Mutations in an antibody Fv against a Fangia hongkongensis toxin

The target was a RelE/ParE family toxin from a type II toxin-antitoxin system of Fangia hongkongensis.

Target sequence: MIKTFKHKGLKQLWEHGVSRGVQQKHVEKLLSILTALDNISNEQEILTLFYRLRPHQLHGKRNSWALDVNGNWRLTFELIDGDVYIVDYRDYH

Starting Fv, numbered sequentially along each chain: VH: EVKLVESGGGLVQPGGSLRLSCATSGFTFDDYIMAWVRQPPGKALEWLAFISDNDYRTTTDYSASVKGRFTISRDNSQSILYLQMNTLRAEDSATYYCARLPTEDDDDEYWGQGTLVTVSA VL: QVLMTQTPLSLPVSLGDQASISCRSSQSLLGERLWLFLEWYLQKPGQSPKLLIYKVSDRASGVPDRFSGSGSGTDFTLKISRVEAEDLGVYYCFQIVAGSLTFGGGTKLEIK

Predicted structure:
């Protein structure tokens, strides 16, 4: 289950359906990814569920994952005991 | 040109072992998630194992049918994918394919030609 | 455990006909937001499978526009608007649900 967010606009989108804190063109894809993250149990499911998003662990950060969502935009999170923490969404130029 | 070529198939007795190889060329091997898929004669495709494109740490996943018996691995320096198959059973008889999974930037999926494994007394 | 049921098992056609192949999952594929995870493959005789459709409806590179995919929830369809000889073979749907990766049983598209 998703427990915490770093990105406030994404948190508002997920918890309240309020999209003004994210780009409108990204809303549907972000909601799809968040729905899947809320349902995963382990890191192996990250590979199979998101394989087209080039899932990878962040070097030097235990349990941290990144997904390539759109262009240079990445969604990052930590997976700890089946729960998802510190969900963030940023442009990585 | 992207190429994937499987090898190492053949006839083996039940309880035996084989190691399959998938030699790759024409792309940056390290950047892609790789997989093994099999197809028993006249039957549907079955995904067996995935291995990540992680620069630092390799993450793997297996189907329940082969977990504990099969091991996927990769040699990024030689651009070769492997499948170590132990404790083979008659139901493991199939054509085995390696596959390169697509990404958002490269949406083409490539499969090798397959290598036949026959497990028979 | 998610089961993928394809119908029909065999679909005889004449060249130029429209063909429709159905794929049904035993569980919802995490709703419409996760429809990214349904794909269609074609395996021609003596060849390895090739990806046709991903994300339910997106055509892979080089796939003609006579192929279209649709569906949501548990029901998914591949349509071929005008069957050509190069389209003959076995079609598989493929799904990813958390913890499960499943091909359908296949649909053989063949000439009457």

All structures and binding changes here came from computational prediction, not from measurement.

1. With aspartate in place of heavy-chain Glu104, predicted affinity improved over the starting design. That design had no reliable binding arrangement, whereas Asp104, in CDR-H3, formed a salt bridge with target Lys29 and a backbone-to-backbone hydrogen bond with target Arg52. The shorter side chain probably let both form at once. This mutant became the baseline.

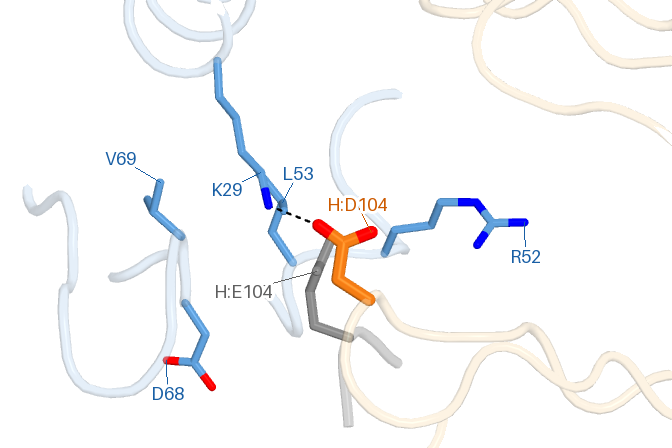
Heavy-chain Glu104 (old, gray) and aspartate (new, orange), with target residues including Lys29 and Arg52 in blue. Here and below, any dashes link polar atoms that lie close in one sampled model; the text counts only contacts that most of the models share.

2. The mutant with alanine in place of light-chain Phe37 was predicted to bind much like the baseline. The CDR-L1 ring had rested against target Leu49, and alanine made no lasting contact. Other light-chain contacts also disappeared, including the salt bridge from Glu39 to target Arg52, so these seemed dispensable. Phe37 was retained.

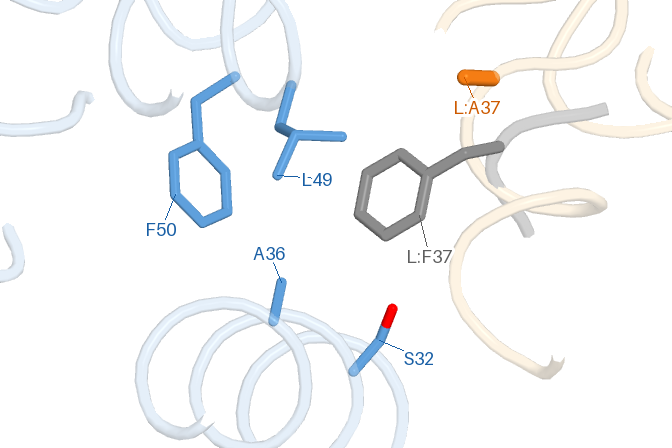
Alanine in place of light-chain Phe37, with target Leu49 and Phe50.

3. Valine in place of heavy-chain Ile51 and asparagine in place of heavy-chain Arg57 loosened the modelled grip. In CDR-H2, Ile51 had no consistent target contact, while Arg57 had paired with target Glu43 and hydrogen-bonded to target Gln57. The mutant could not be placed reliably and was dropped. Losing arginine's charge and reach was a plausible cause, though neither mutation was tested alone.

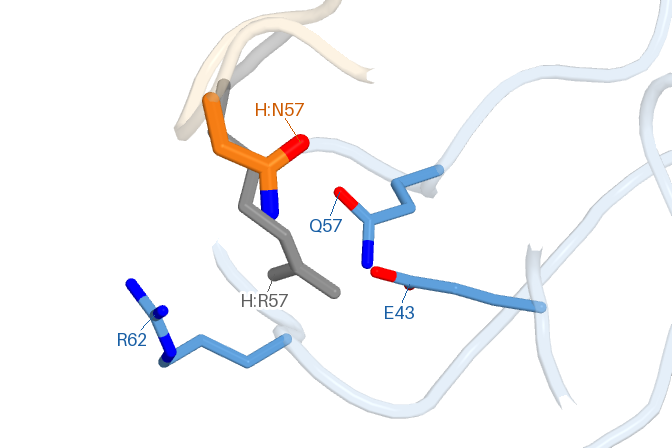
Asparagine in place of heavy-chain Arg57, with target Glu43 and Gln57.

4. With alanine in place of heavy-chain Leu101 and lysine in place of light-chain Leu101, the complex was expected to form less readily. These CDR3 leucines had touched target Tyr51 and Thr48, respectively, and no dependable arrangement remained. Either lost packing or the new charge could have been responsible. Both leucines stayed.

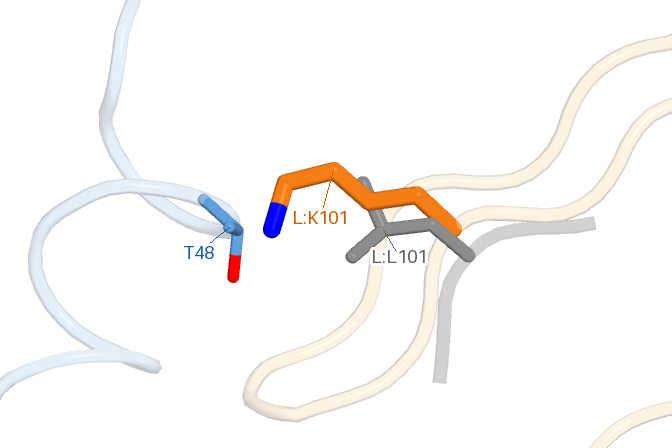
Lysine in place of light-chain Leu101, overlaid on the baseline complex beside target Thr48.

5. Introducing glutamate in place of heavy-chain Asp104 and leucine in place of light-chain Arg33 weakened predicted binding. Asp104 had held target Lys29 and Arg52, and Arg33 had lain against target Leu31 and Ser32. The binding mode became uncertain again, as in the starting design with Glu104, although Leu33 may have contributed. Neither mutation was kept.

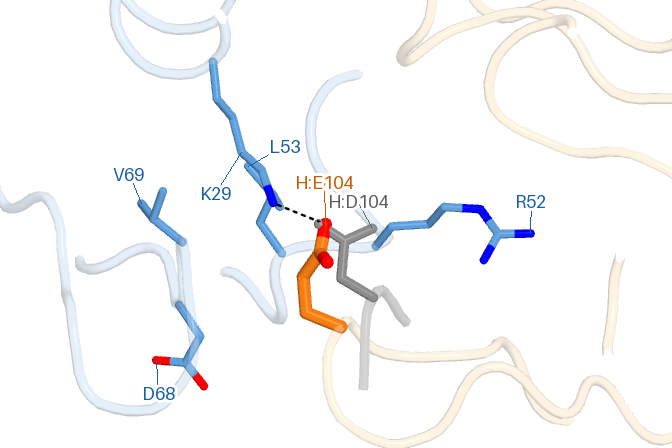
Glutamate in place of heavy-chain Asp104, with target Lys29 and Arg52.

6. With tyrosine in place of light-chain Glu39, computed affinity fell far below the baseline. This CDR-L1 glutamate had made a hydrogen bond to target Tyr51 and a salt bridge with target Arg52. The mutant had no credible placement and was discarded. Since mutant 2 had tolerated losing that bridge, ring bulk or the missing hydrogen bond seemed the likelier cause.

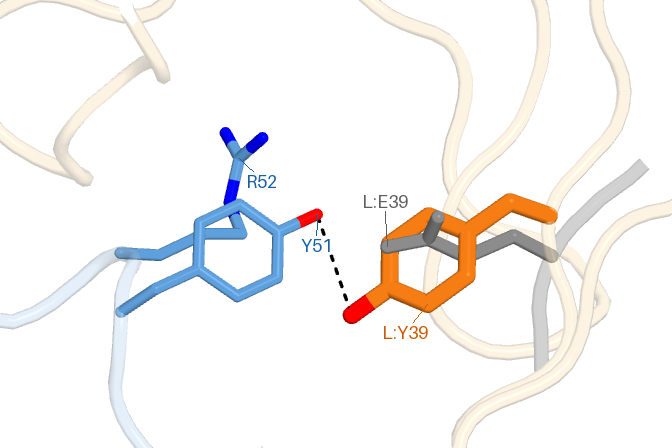
Tyrosine in place of light-chain Glu39, with target Tyr51 and Arg52.

7. The mutant with leucine in place of heavy-chain Ile33 and serine in place of heavy-chain Asp107 roughly matched the baseline in predicted binding. In CDR-H1, Leu33 kept isoleucine's contacts with target Tyr51 and Pro55 but missed target Leu47. Asp107 had only grazed target Arg52, and serine made no steady contact. Most of the nonpolar packing survived, which may explain the tolerance. The baseline stood.

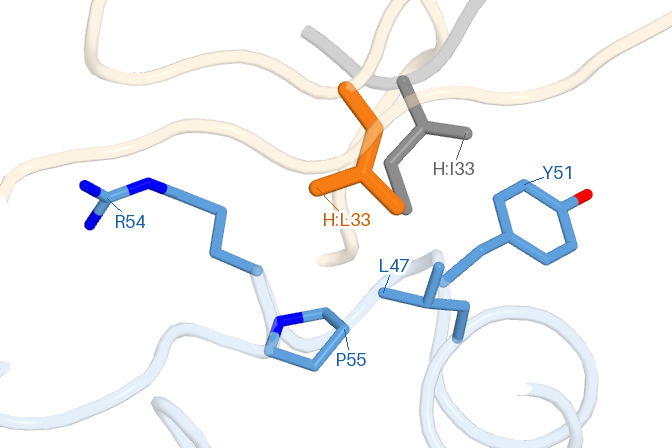
Leucine in place of heavy-chain Ile33, with target Leu47, Tyr51 and Pro55.

8. Tryptophan in place of heavy-chain Phe50 and serine in place of heavy-chain Thr59 loosened the predicted hold on the target. In CDR-H2, Phe50 had covered target Leu47 and Thr48, and Thr59 had met target Glu43 and Leu47. The mutant found no convincing fit and was set aside. A larger ring and a missing methyl group could each have disturbed the packing around target Leu47.

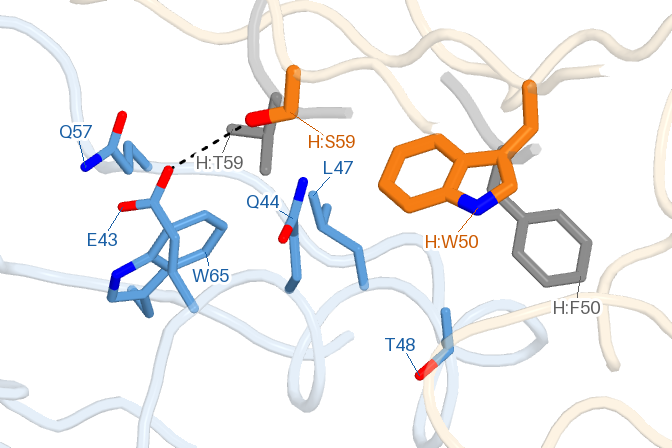
Tryptophan and serine in place of heavy-chain Phe50 and Thr59, with target Glu43, Leu47 and Thr48.

9. With proline in place of heavy-chain Ile33, the complex was predicted to form far less readily. Isoleucine had spanned target Leu47, Tyr51 and Pro55, but the mutant's position was unresolved. Proline is also nonpolar, so its shorter reach or its restraint of the backbone probably mattered. Ile33 stayed.

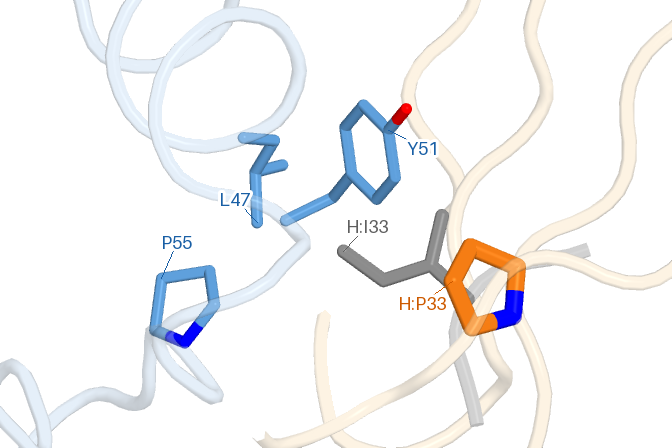
Proline in place of heavy-chain Ile33, with target Leu47, Tyr51 and Pro55.

10. Introducing valine in place of heavy-chain Pro102 greatly weakened modelled binding. Proline had nestled against target Tyr51 and Arg52, and no reliable complex emerged without it. Its ring may have both fitted that surface and shaped CDR-H3 to present nearby Asp104. Pro102 was retained.

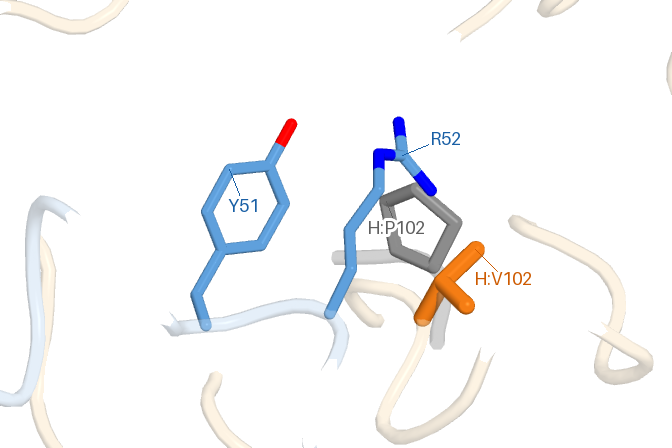
Valine in place of heavy-chain Pro102, with target Tyr51 and Arg52.

11. With isoleucine in place of light-chain Leu30, predicted affinity stayed near the baseline. The CDR-L1 contact with target Asn39 lapsed, while heavy-chain Thr60 gained a backbone hydrogen bond to target Gln44. The leucine contact appeared to be peripheral, and the mutation was not carried forward.

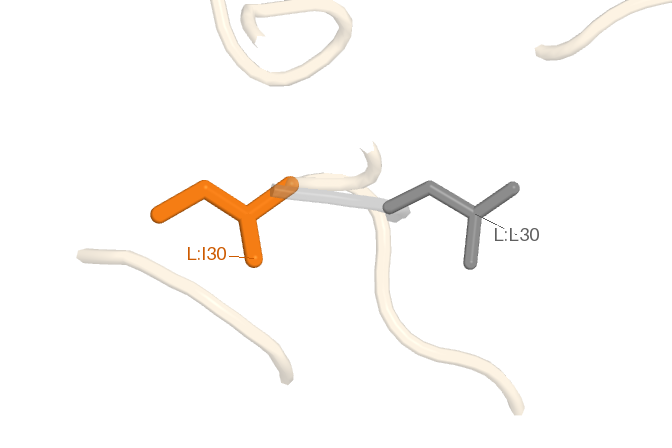
Isoleucine in place of light-chain Leu30, with the baseline superimposed on the mutant and no target residue close enough to show.

12. The mutant with valine in place of heavy-chain Ile33 and alanine in place of light-chain Leu101 was a stronger predicted binder and became the baseline. Val33 still met target Leu47, Tyr51 and Pro55, while Ala101 gave up the contact with target Thr48. Heavy-chain Asp31 gained packing and a salt bridge with target Arg54, replacing heavy-chain Thr103 there, and heavy-chain Thr60 hydrogen-bonded to target Gln44.

Light-chain Glu39 lost its salt bridge, but light-chain Lys55 no longer sat near the like charge of target Lys29. The smaller side chains may have let the Fv settle differently, though neither mutation could be credited alone.

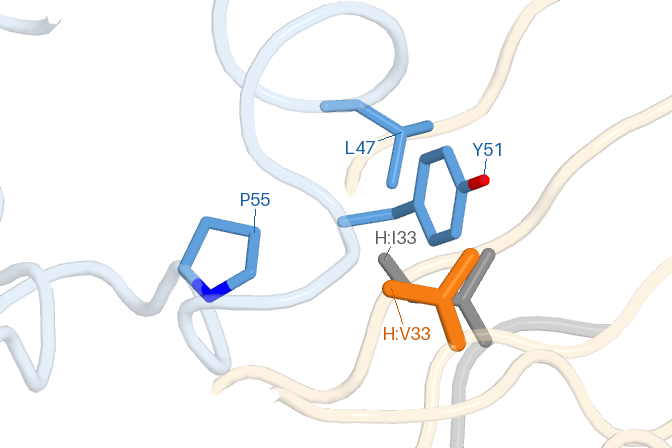
Valine in place of heavy-chain Ile33, with target Leu47, Tyr51 and Pro55.

13. Arginine in place of heavy-chain Phe50 greatly loosened the computed grip. The ring had lain on target Leu47 and Thr48, and the mutant lacked a trustworthy placement. A charged group was probably a poor match for this largely nonpolar patch. Phe50 stayed.

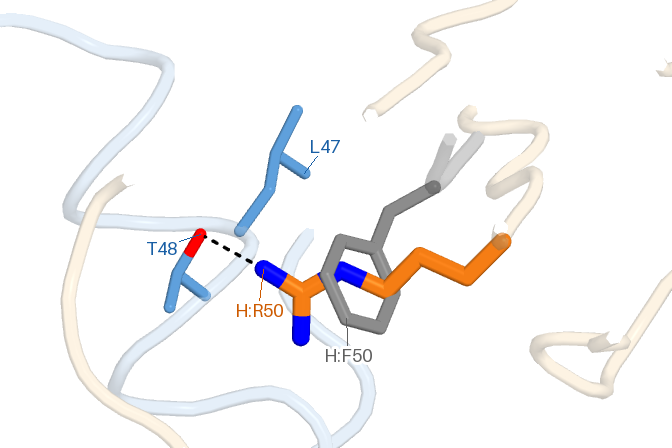
Arginine in place of heavy-chain Phe50, with target Leu47 and Thr48.

14. With glutamate in place of heavy-chain Val33, the complex was expected to form much less readily. Valine's packing against target Leu47, Tyr51 and Pro55 gave way to an uncertain binding mode. Burying a carboxylate among those residues was probably costly, and Val33 was kept.

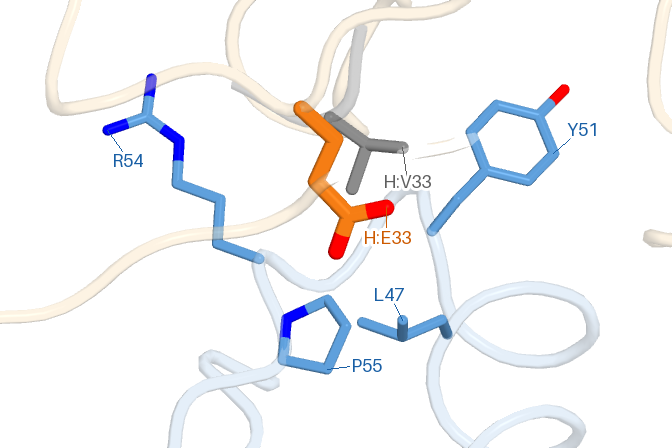
Glutamate in place of heavy-chain Val33, with target Leu47, Tyr51 and Pro55.

15. Introducing proline in place of heavy-chain Ile51 and lysine in place of heavy-chain Arg57 sharply weakened predicted binding. Ile51 had only brushed target Leu47, while Arg57 had engaged target Glu43 and Gln57. The mutant could not be positioned with confidence and was dropped. Proline may have distorted CDR-H2, or lysine, despite its charge, may have failed to reproduce arginine's hydrogen bonding.

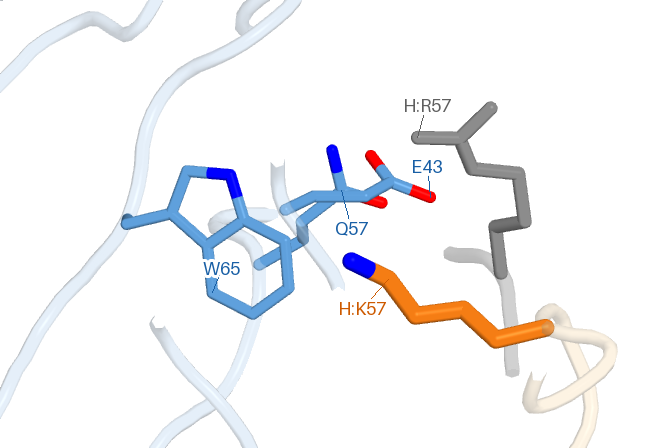
Lysine in place of heavy-chain Arg57, overlaid on the baseline complex with target Glu43 and Gln57.

16. With proline in place of heavy-chain Asp53, predicted affinity rose far above the baseline. Aspartate had skimmed target Pro55 and His56, whereas proline sat against target Arg54 and Pro55. Heavy-chain Arg57 added packing on target Gln57, although heavy-chain Asp31 lost its salt bridge. Closer nonpolar contact and a stiffer CDR-H2 probably outweighed that loss. This mutant became the baseline.

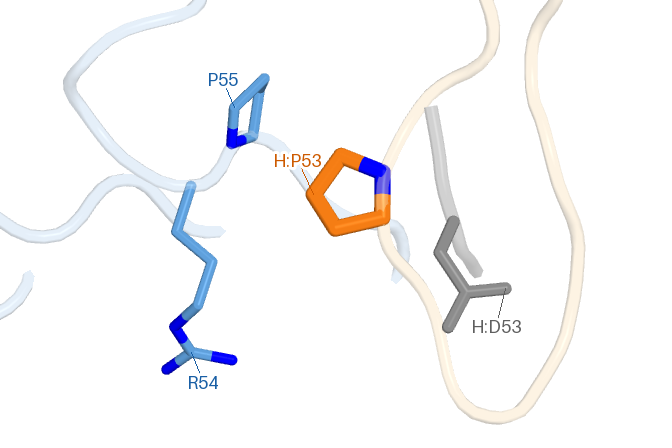
Proline in place of heavy-chain Asp53, with target Arg54 and Pro55.

17. The mutant with asparagine in place of heavy-chain Thr59 was a much weaker predicted binder. Threonine had hydrogen-bonded to target Glu43 and touched target Glu43, Gln44, Leu47 and Trp65. Asparagine kept only the Trp65 contact and bonded to target Gln57 instead. The site seemed to need threonine's compact pairing of hydroxyl and methyl groups, so Thr59 stayed.

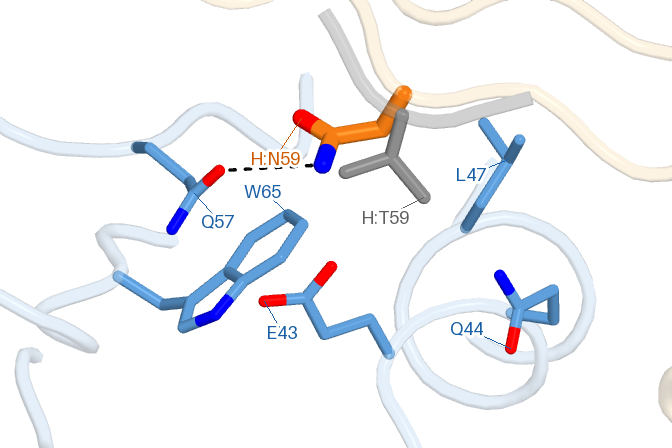
Asparagine in place of heavy-chain Thr59, with target Glu43, Gln44, Leu47, Gln57 and Trp65.

Mutant 16 was the best overall, with a confidently modelled interface and far better predicted binding than the start. It carried heavy-chain Val33, Pro53 and Asp104 and light-chain Ala101.

Final Fv: VH: EVKLVESGGGLVQPGGSLRLSCATSGFTFDDYVMAWVRQPPGKALEWLAFISPNDYRTTTDYSASVKGRFTISRDNSQSILYLQMNTLRAEDSATYYCARLPTDDDDDEYWGQGTLVTVSA VL: QVLMTQTPLSLPVSLGDQASISCRSSQSLLGERLWLFLEWYLQKPGQSPKLLIYKVSDRASGVPDRFSGSGSGTDFTLKISRVEAEDLGVYYCFQIVAGSATFGGGTKLEIK

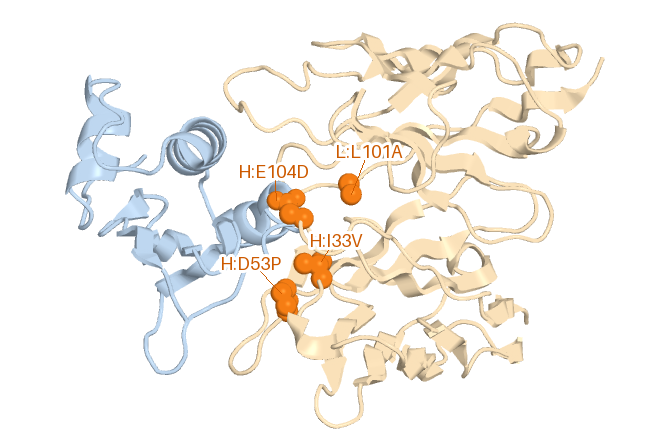
The final complex, with the target pale blue, the Fv pale orange and the mutated side chains as orange spheres.

The predictions favored nonpolar packing along the target stretch from Leu47 to Pro55. In the heavy chain, this meant a branched aliphatic residue such as valine at 33, phenylalanine at 50, and proline at 53 and 102. Around that core they favored heavy-chain Asp104 facing target Lys29 and Arg52, heavy-chain Thr59 beside target Glu43, and light-chain Glu39 bonding to target Tyr51. Heavy-chain Arg57 also looked worth keeping, though it was never mutated alone. Light-chain positions 30 and 37 were tolerant, and light-chain 101 accepted alanine alongside heavy-chain Val33.

The changes to avoid, by these predictions, were glutamate or proline at heavy-chain 33, arginine at heavy-chain 50, asparagine at heavy-chain 59, valine at heavy-chain 102, the longer acid at heavy-chain 104 and tyrosine at light-chain 39.